Nanobody mutations at the surface of a STAS protein

A serine at the start of a helix marks the centre of this site, with an exposed strand on one side and a largely hydrophobic helical surface on the other. The target is the sulfate transporter/antisigma-factor antagonist STAS from Methylomonas, possibly one domain of the full protein. Every structure and effect here is predicted, and none rests on a binding measurement.

Target sequence: MSFETKIESGILYIKISGRFDFSLHKEFRDASNQFVPDIKKIEVDLSKTDYLDSSALGMLLILRDKAAGNKDAVVIKGATADVKKILQIANFDKLFTVS

Starting nanobody: QVQLVESGGGSVQAGGSLRLSCVASGDTDDGLIFGWFRQAPGKEREGVAALFPALGLAYYADSVKGRFTVSLDNAKNTVYLQMNSLKPEDTALYYCAALRVTFSARRGPAVSRYWGQGTQVTVSA

Predicted starting complex, target first:
């Protein structure tokens, strides 16, 4: 399991290998706090993620909150077909009415 | 399996307060996301509040922000919705919900959703 971050050219890169669950809460919160005004985009690379759960979904919401609802500010990259399916099934919009 | 039982609904005058309770039992853990939903007659069910207990993270619909608060009592496995400054448009059948999502490379995706039976909230002008 690993959690790697870097900032390059105004983009915060996050790469998660192995388990994406509550055990990463502190690292994820610390990474989300690096989203300051001069960071224009967050890219989350899930290409090596082989497990995720409900806590992972909540952590991704933290990033959306930091982006103030900019739909293109947070990009999920490299997700496998199964990971993409779980993100679709757990559509966050069904938990809230978004106006 | 998770069972959800709501209580605390009733009738109240506009400006009043109610606290809804949702007792969760069965296979509960910090991986469950809890939510409150409501459905007024003739309308689609809508999300009111969500709680990610492990993260201490709560979300609210814009229509209830500042008036409603969601919380969890871990000792009682009970989710609360404190509703203040109630308006007639808050009248609805309120549902407690729980969601568990997992994925593993070995077993694929799994989504479990659980609903309570609902508790009526009626707000008179």
């Amino acid at each position: 399991m690993s959690f790697e971050t870097k900032i390059e050219s105004g983009i915060l890169y996050i790469k998660i290998s192995g388990r994406f669950d509550f055990s990463l809460h502190k690292e994820f919160r610390d990474a989300s706090n690096q989203f300051v005004p001069d960071i224009k985009k967050i890219e989350v690379d899930l290409s090596k993620t082989d497990y995720l759960d409900s806590s992972a979904l909540g952590m991704l919401l933290i990033l959306r909150d930091k982006a103030a609802g900019n739909k293109d500010a947070v990009v999920i990259k490299g997700a496998t077909a199964d990971v993409k399916k779980i993100l679709q099934i757990a559509n966050f919009d069904k938990l809230f009415t978004v106006s | 399996q998770v069972q959800l039982v709501e209580s605390g609904g009733g009738s109240v005058q506009a400006g009043g307060s109610l606290r809804l309770s949702c007792v969760a039992s069965g296979d509960t853990d910090d991986g469950l996301i809890f939510g409150w939903f409501r459905q007024a007659p003739g309308k689609e069910r809508e999300g009111v509040a969500a709680l990610f207990p492990a993260l201490g993270l709560a979300y609210y619909a814009d229509s209830v922000k500042g008036r409603f608060t969601v919380s969890l009592d871990n000792a009682k496995n009970t989710v609360y919705l404190q509703m203040n400054s109630l308006k007639p448009e808050d009248t609805a059948l309120y549902y407690c919900a729980a969601l568990r999502v997992t994925f593993s490379a070995r077993r694929g995706p799994a989504v479990s959703r659980y609903w309570g039976q609902g508790t009526q909230v009626t707000v008179s002008a």

Numbering runs sequentially along each chain, not by an antibody scheme. Three-letter names such as Ser54 denote target residues unless marked as the binder's, and all mutations are in the binder. Each variant is made from and compared with the working design, the best so far.

Does phenylalanine 103 to tyrosine improve predicted recognition of the target? This CDR3 ring lies among Asp50, Tyr51, Leu52, Asp82, Val83 and Ile86, and its backbone hydrogen-bonds with Leu52.

Result: Yes, predicted recognition improves, and this becomes the working design. Tyrosine keeps every contact except Ile86. Its hydroxyl may suit the polar rim of the site, but no new hydrogen bond explains the gain.

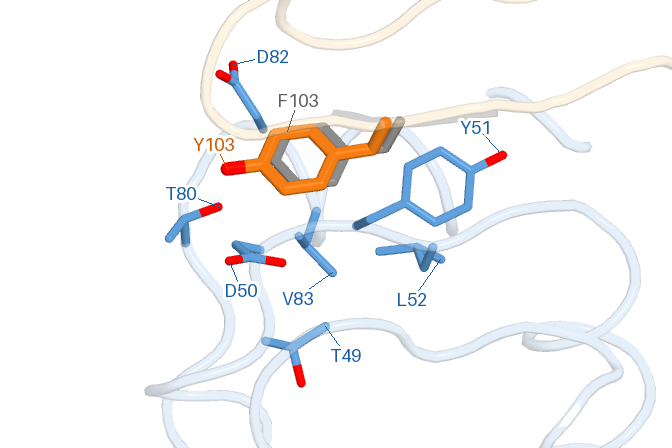
Phenylalanine 103 to tyrosine near Tyr51, Leu52 and Asp82, with the old side chain gray, the new one orange and target residues blue. These views use one predicted model apiece and draw its polar contacts as dashes; the text goes by what most predictions agree on, which may be fewer bonds.

Is a variant combining tyrosine 59 to arginine, serine 104 to glycine, alanine 105 to asparagine and glycine 108 to lysine expected to hold on more tightly? The tyrosine touches Leu61 and Asp65, the alanine bonds with Asp50's backbone, the serine grazes Asp50 and Tyr51, and the glycine brushes Asp82.

Result: Seemingly not; its modelled grip loosens. Arginine forms a salt bridge with Asp65, while lysine finds no steady partner. No single mutation can be blamed.

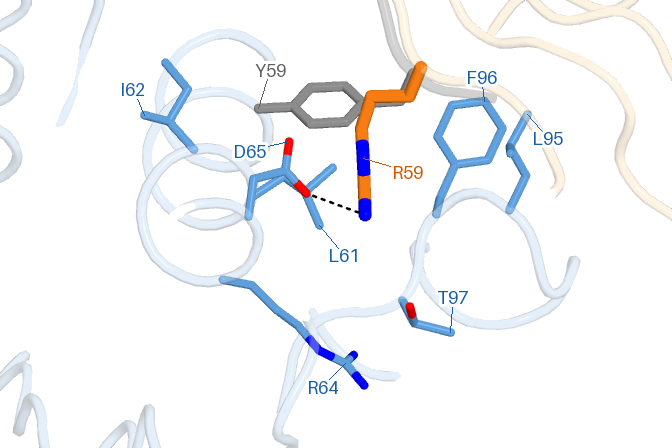
Tyrosine 59 to arginine near Leu61 and Asp65.

Consider glycine 31 to asparagine, leucine 55 to valine, serine 104 to arginine and proline 109 to tyrosine. Glycine's backbone bonds to Ser54, leucine touches Phe22, His25, Ser55, Gly58 and Met59, serine skims Asp50 and Tyr51, and proline meets Asp82 and Ile86. Do they raise, lower or preserve predicted binding?

Result: They raise it, and all four are carried forward. Asparagine adds hydrogen bonds to Asp53 and Ser55's backbone, and tyrosine also reaches Lys85. Valine settles on Gly58, Met59 and Ile62, while arginine rests on Tyr51, near the like-charged Arg19. The added CDR1 bonds and broader CDR3 contact may both contribute.

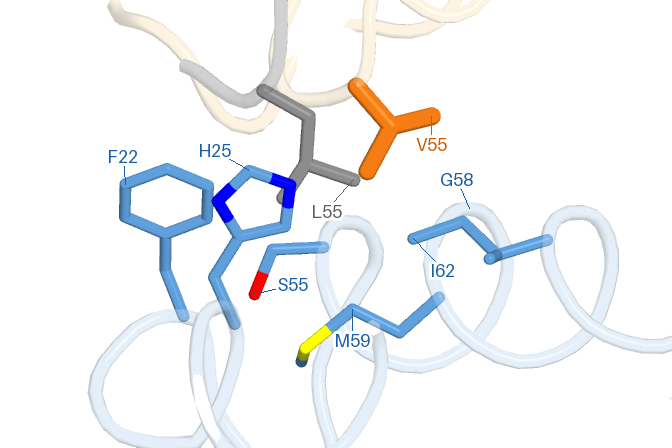
Leucine 55 to valine near Phe22, Gly58, Met59 and Ile62.

With isoleucine 33 to valine, leucine 57 to asparagine and tyrosine 59 to isoleucine, is the variant predicted to bind more tightly or more loosely? The original residues touch Ser54, Leu61 with Ile62, and Leu61, respectively.

Result: Neither; it is predicted to bind about as well, and the working design stays. Valine and asparagine make only glancing contact, while isoleucine keeps Leu61, suggesting that position 59 needs no ring.

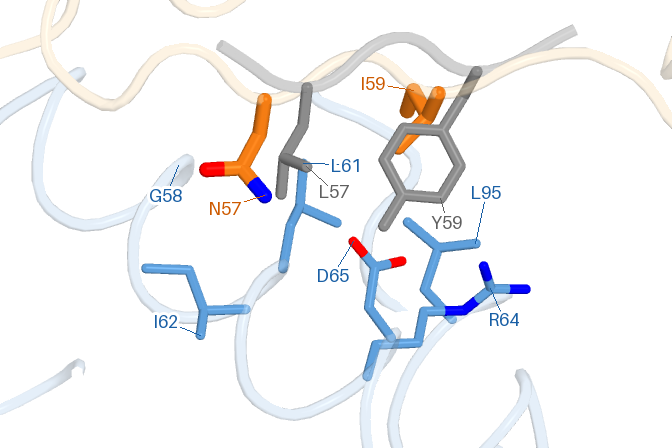
Leucine 57 to asparagine and tyrosine 59 to isoleucine near Leu61, Ile62 and Asp65.

Are leucine 57 to lysine, tyrosine 59 to leucine and threonine 102 to isoleucine together favourable or unfavourable for predicted binding? The first two positions touch Leu61, with 57 also reaching Ile62, and threonine lies against Tyr51.

Result: Favourable, and all three join the working design. Lysine keeps both hydrophobic contacts and adds a salt bridge with Asp65, as its long carbon chain and charged tip allow. Leucine retains Leu61, and isoleucine offers Tyr51 a more hydrophobic partner. The credit cannot be divided.

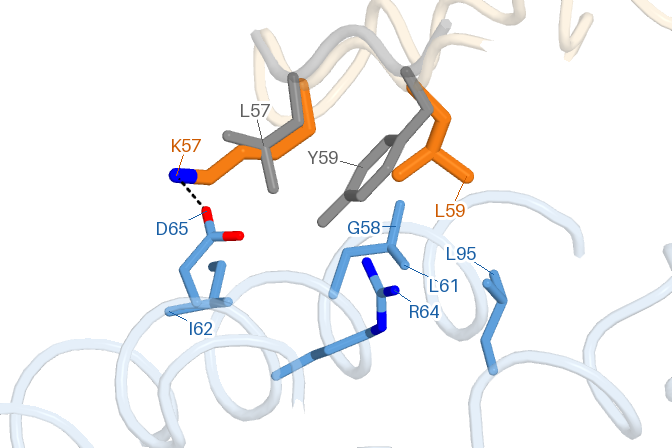
Leucine 57 to lysine and tyrosine 59 to leucine near Leu61, Ile62 and Asp65.

Is computed binding lower or higher after asparagine 31 to glutamine, phenylalanine 52 to glutamine, valine 55 to threonine and tyrosine 103 to tryptophan? Asparagine engages Ser54 and Ser55, phenylalanine covers Leu57, Gly58, Leu61 and Phe92, valine touches Gly58 and Met59, and tyrosine sits between Leu52 and Asp82.

Result: Far lower. Tryptophan gains contacts, including a hydrogen bond to Asp82, but glutamine 52 keeps only Gly58 and threonine shifts to Phe22. Uncovering the hydrophobic helix face is a plausible cost.

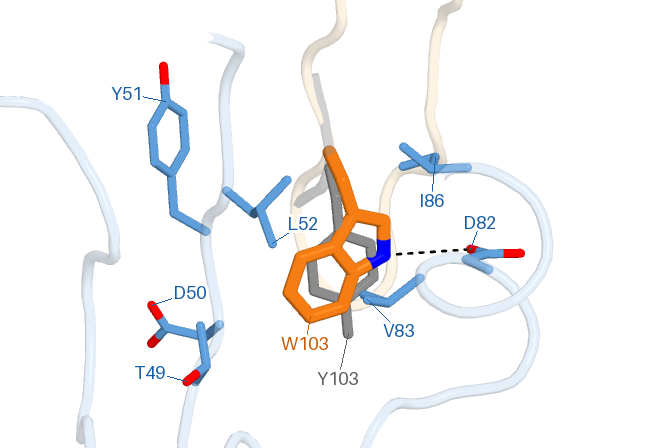
Tyrosine 103 to tryptophan near Thr49, Tyr51, Asp82 and Ile86.

Does arginine 104 to threonine improve predicted recognition? The arginine leans on Tyr51.

Result: No; predicted recognition is about the same, and arginine stays. Threonine also touches Tyr51, so neither length nor positive charge seems necessary here.

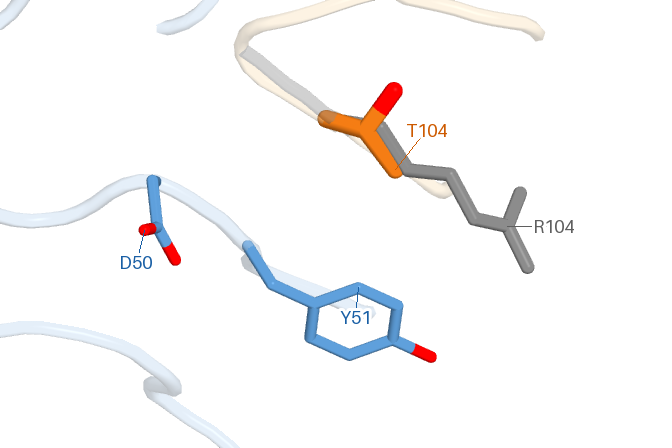
Arginine 104 to threonine beside Asp50 and Tyr51.

Is the variant with threonine 28 to isoleucine, lysine 57 to leucine and arginine 113 to leucine expected to hold on more tightly? Threonine has no steady contact, lysine spans Leu61, Ile62 and Asp65, and arginine hydrogen-bonds to Ile89's backbone.

Result: Seemingly not; its modelled grip loosens. Leucine 57 touches only Leu61, and the other two make no lasting contact. The lost salt bridge and hydrogen bond are likely causes.

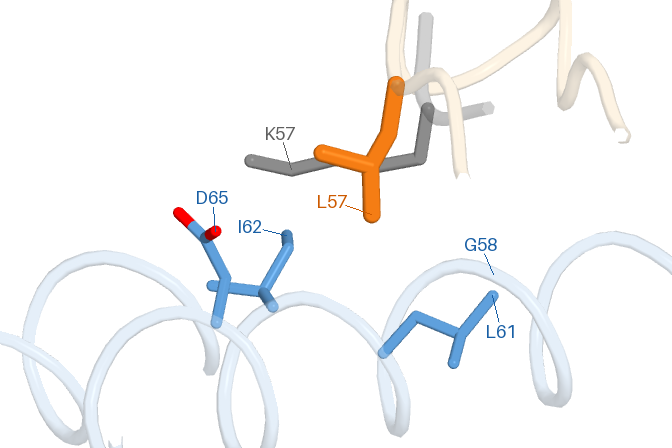
Lysine 57 to leucine near Leu61, Ile62 and Asp65.

Consider valine 55 to isoleucine, valine 101 to leucine, isoleucine 102 to arginine and tyrosine 109 to tryptophan. Position 55 touches Gly58 and Met59, 101 meets Ser54 and Ile86, 102 meets Tyr51, and 109 covers Asp82, Lys85 and Ile86. Do they raise, lower or preserve predicted binding?

Result: They lower it greatly. Positions 55, 101 and 109 all reach more target residues, yet the binder's Asn31, Ile33 and Leu99 lose contacts. The added bulk may displace its neighbours.

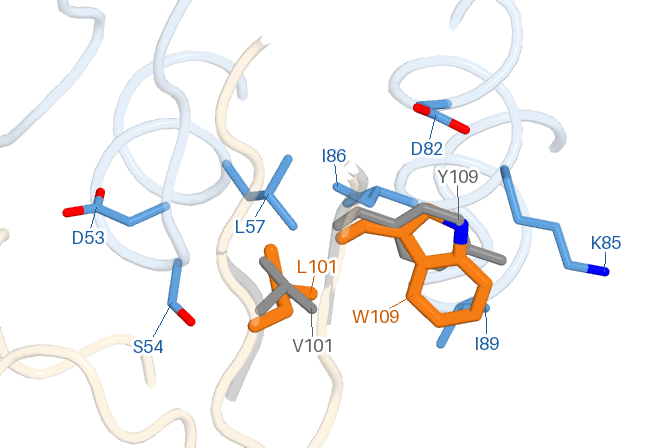
Valine 101 to leucine and tyrosine 109 to tryptophan near Ser54, Ile86 and Ile89.

Is the tyrosine 103 to leucine variant predicted to bind more tightly or more loosely? The ring lies between the Asp50 to Leu52 stretch and Asp82 and Val83.

Result: Far more loosely, by prediction. Leucine keeps the backbone bond and touches Asp82, Val83 and Ile86, but no longer lies against Asp50, Tyr51 or Leu52. A ring seems needed to span both sides.

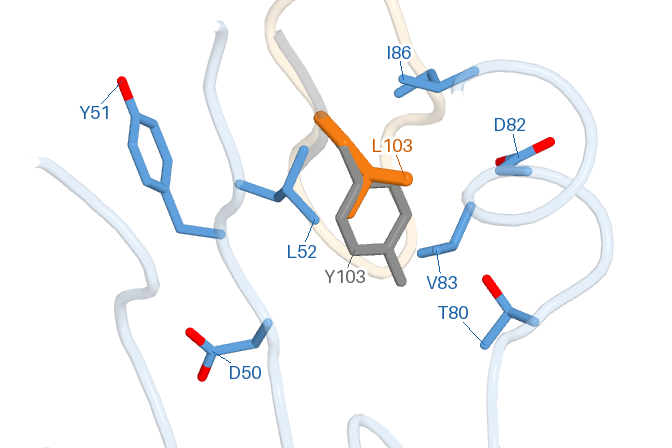
Tyrosine 103 to leucine near Tyr51, Leu52, Val83 and Ile86.

Are asparagine 31 to tyrosine, arginine 100 to serine and arginine 113 to tyrosine favourable or unfavourable for predicted binding? Asparagine bonds with Ser54 and Ser55, arginine 100 grazes Ser54, and arginine 113 bonds to Ile89's backbone.

Result: Strongly unfavourable. The new residues only brush Ser54 or Ile89, and losing hydrogen bonds at two separate places probably matters.

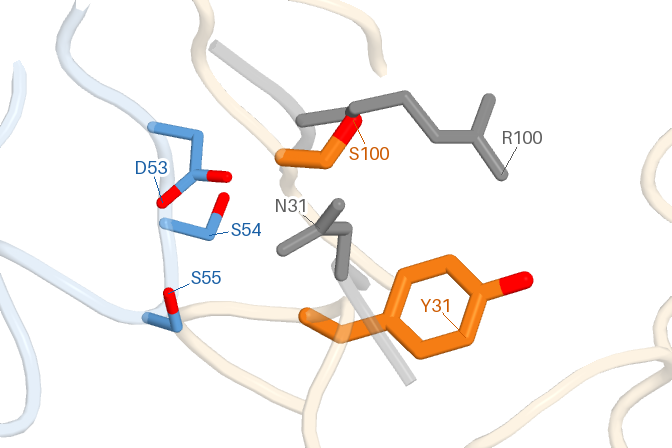
Asparagine 31 to tyrosine and arginine 100 to serine near Asp53, Ser54 and Ser55.

Is computed binding lower or higher after tyrosine 103 to glutamate? The tyrosine's contacts include Asp50, Tyr51, Asp82 and Val83.

Result: Far lower. Glutamate retains only the Leu52 backbone bond and the Val83 contact, and brings its negative charge close to Asp82. Repulsion probably compounds the loss of the ring.

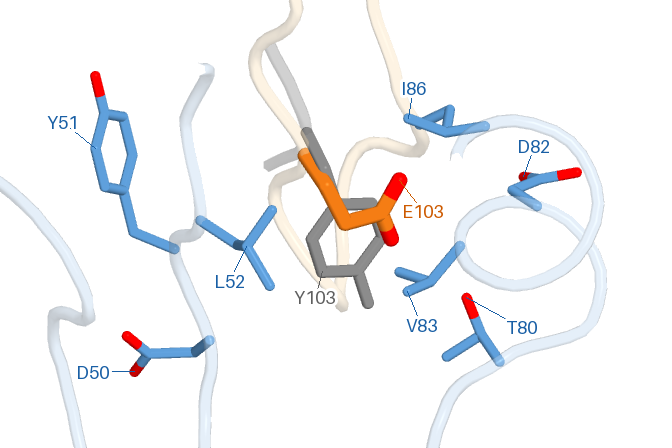
Tyrosine 103 to glutamate near Asp50, Asp82 and Val83.

Does valine 101 to serine improve predicted recognition? Valine nestles against Ser54 and Ile86, and its backbone hydrogen-bonds to Ser54.

Result: No, predicted recognition worsens greatly. Serine keeps the backbone bonds, still touches Ile86 and adds a hydrogen bond to Ser54. That bond apparently cannot replace valine's hydrophobic bulk.

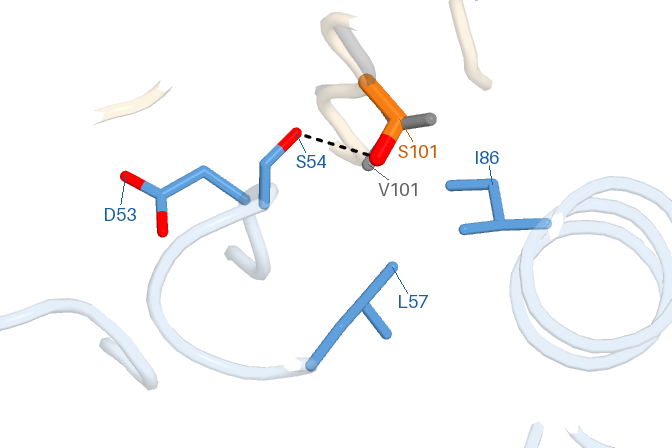
Valine 101 to serine near Ser54, Leu57 and Ile86.

Is a variant with phenylalanine 52 to isoleucine, arginine 100 to lysine, arginine 104 to aspartate and alanine 105 to glutamate expected to hold on more tightly? Phenylalanine covers Leu57, Gly58, Leu61 and Phe92, while the others touch Ser54 (lightly), Tyr51 and Asp50, respectively.

Result: Seemingly not; its modelled grip loosens greatly. Isoleucine loses Leu57 and Phe92, and glutamate sits near the like-charged Asp50. Either could be costly.

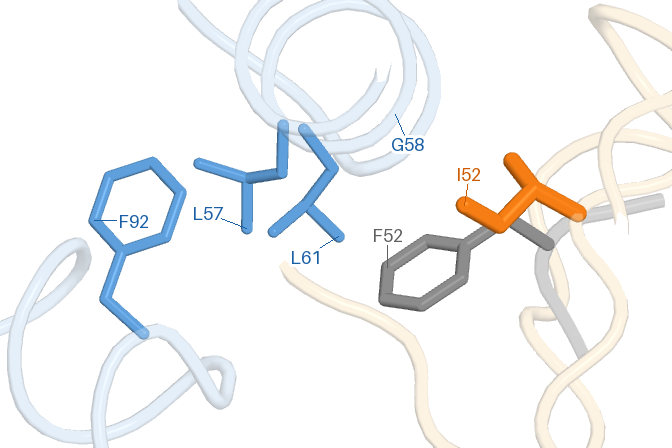
Phenylalanine 52 to isoleucine near Leu57, Gly58, Leu61 and Phe92.

Consider lysine 57 to leucine, arginine 100 to methionine and arginine 104 to histidine. Lysine pairs with Asp65 across Leu61 and Ile62, arginine 100 skims Ser54, and arginine 104 touches Tyr51. Do they raise, lower or preserve predicted binding?

Result: They lower it greatly. Leucine keeps the hydrophobic contacts but loses the salt bridge, and the other two contact the same residues as before. The lost bridge is a suspect, though it may not explain so large a drop.

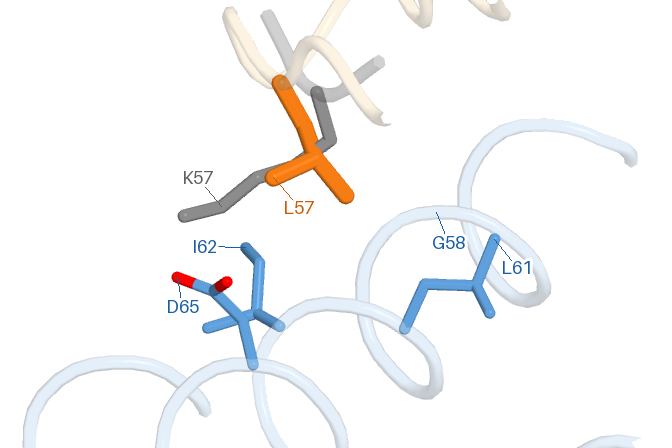
Lysine 57 to leucine beside Gly58, Leu61, Ile62 and Asp65.

With leucine 99 to methionine, valine 101 to proline and arginine 104 to leucine, is the variant predicted to bind more tightly or more loosely? Leucine touches Ala90, valine bonds with Ser54 and meets Ile86, and arginine rests on Tyr51.

Result: More loosely, by prediction. Methionine adds Ile89 and leucine keeps Tyr51. Proline, which has no backbone NH, loses the Ser54 hydrogen bonds and the Ile86 contact, making it the likeliest cause.

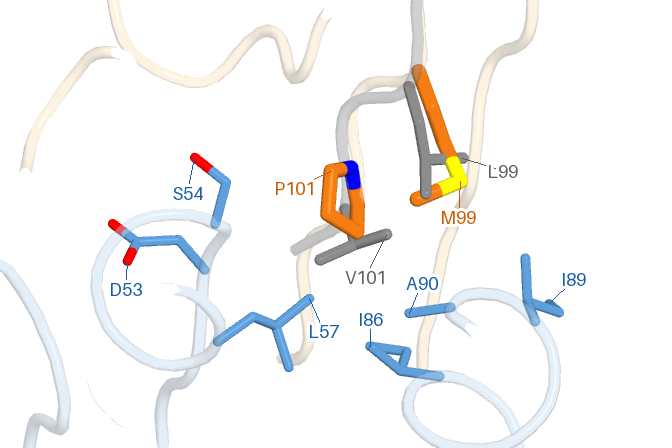
Valine 101 to proline and leucine 99 to methionine near Ser54, Ile86 and Ala90.

The best design overall is the working design reached in the fifth variant. It has a confidently modelled interface and is predicted to bind far better than the starting nanobody.

Final sequence: QVQLVESGGGSVQAGGSLRLSCVASGDTDDNLIFGWFRQAPGKEREGVAALFPAVGKALYADSVKGRFTVSLDNAKNTVYLQMNSLKPEDTALYYCAALRVIYRARRGYAVSRYWGQGTQVTVSA

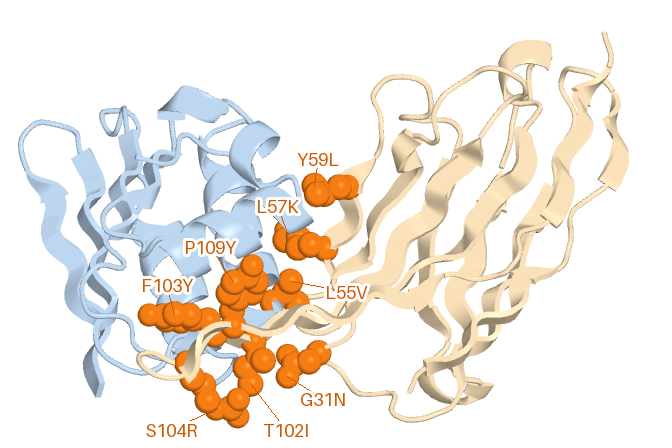
The final complex, with the target pale blue, the binder pale orange and side chains that differ from the start as orange spheres.

The predictions favour a CDR3 whose backbone bonds with Asp50, Leu52 and Ser54 through binder positions 105, 103 and 101. Single mutations support an aromatic ring at 103, preferably tyrosine, and a compact hydrophobic valine at 101, while 104 accepts either arginine or threonine.

Combined mutations suggest, less firmly, phenylalanine at 52 over the Leu57 to Leu61 helix face, lysine at 57 reaching Asp65, asparagine at 31 beside Ser54 and Ser55, tyrosine at 109 over Lys85 and Ile86, and arginine at 113 bonding to Ile89. The predictions disfavour acidic side chains near Asp82 and possibly Asp50, polar replacements for the hydrophobic anchors, proline at 101, and bulk added merely to gain contacts.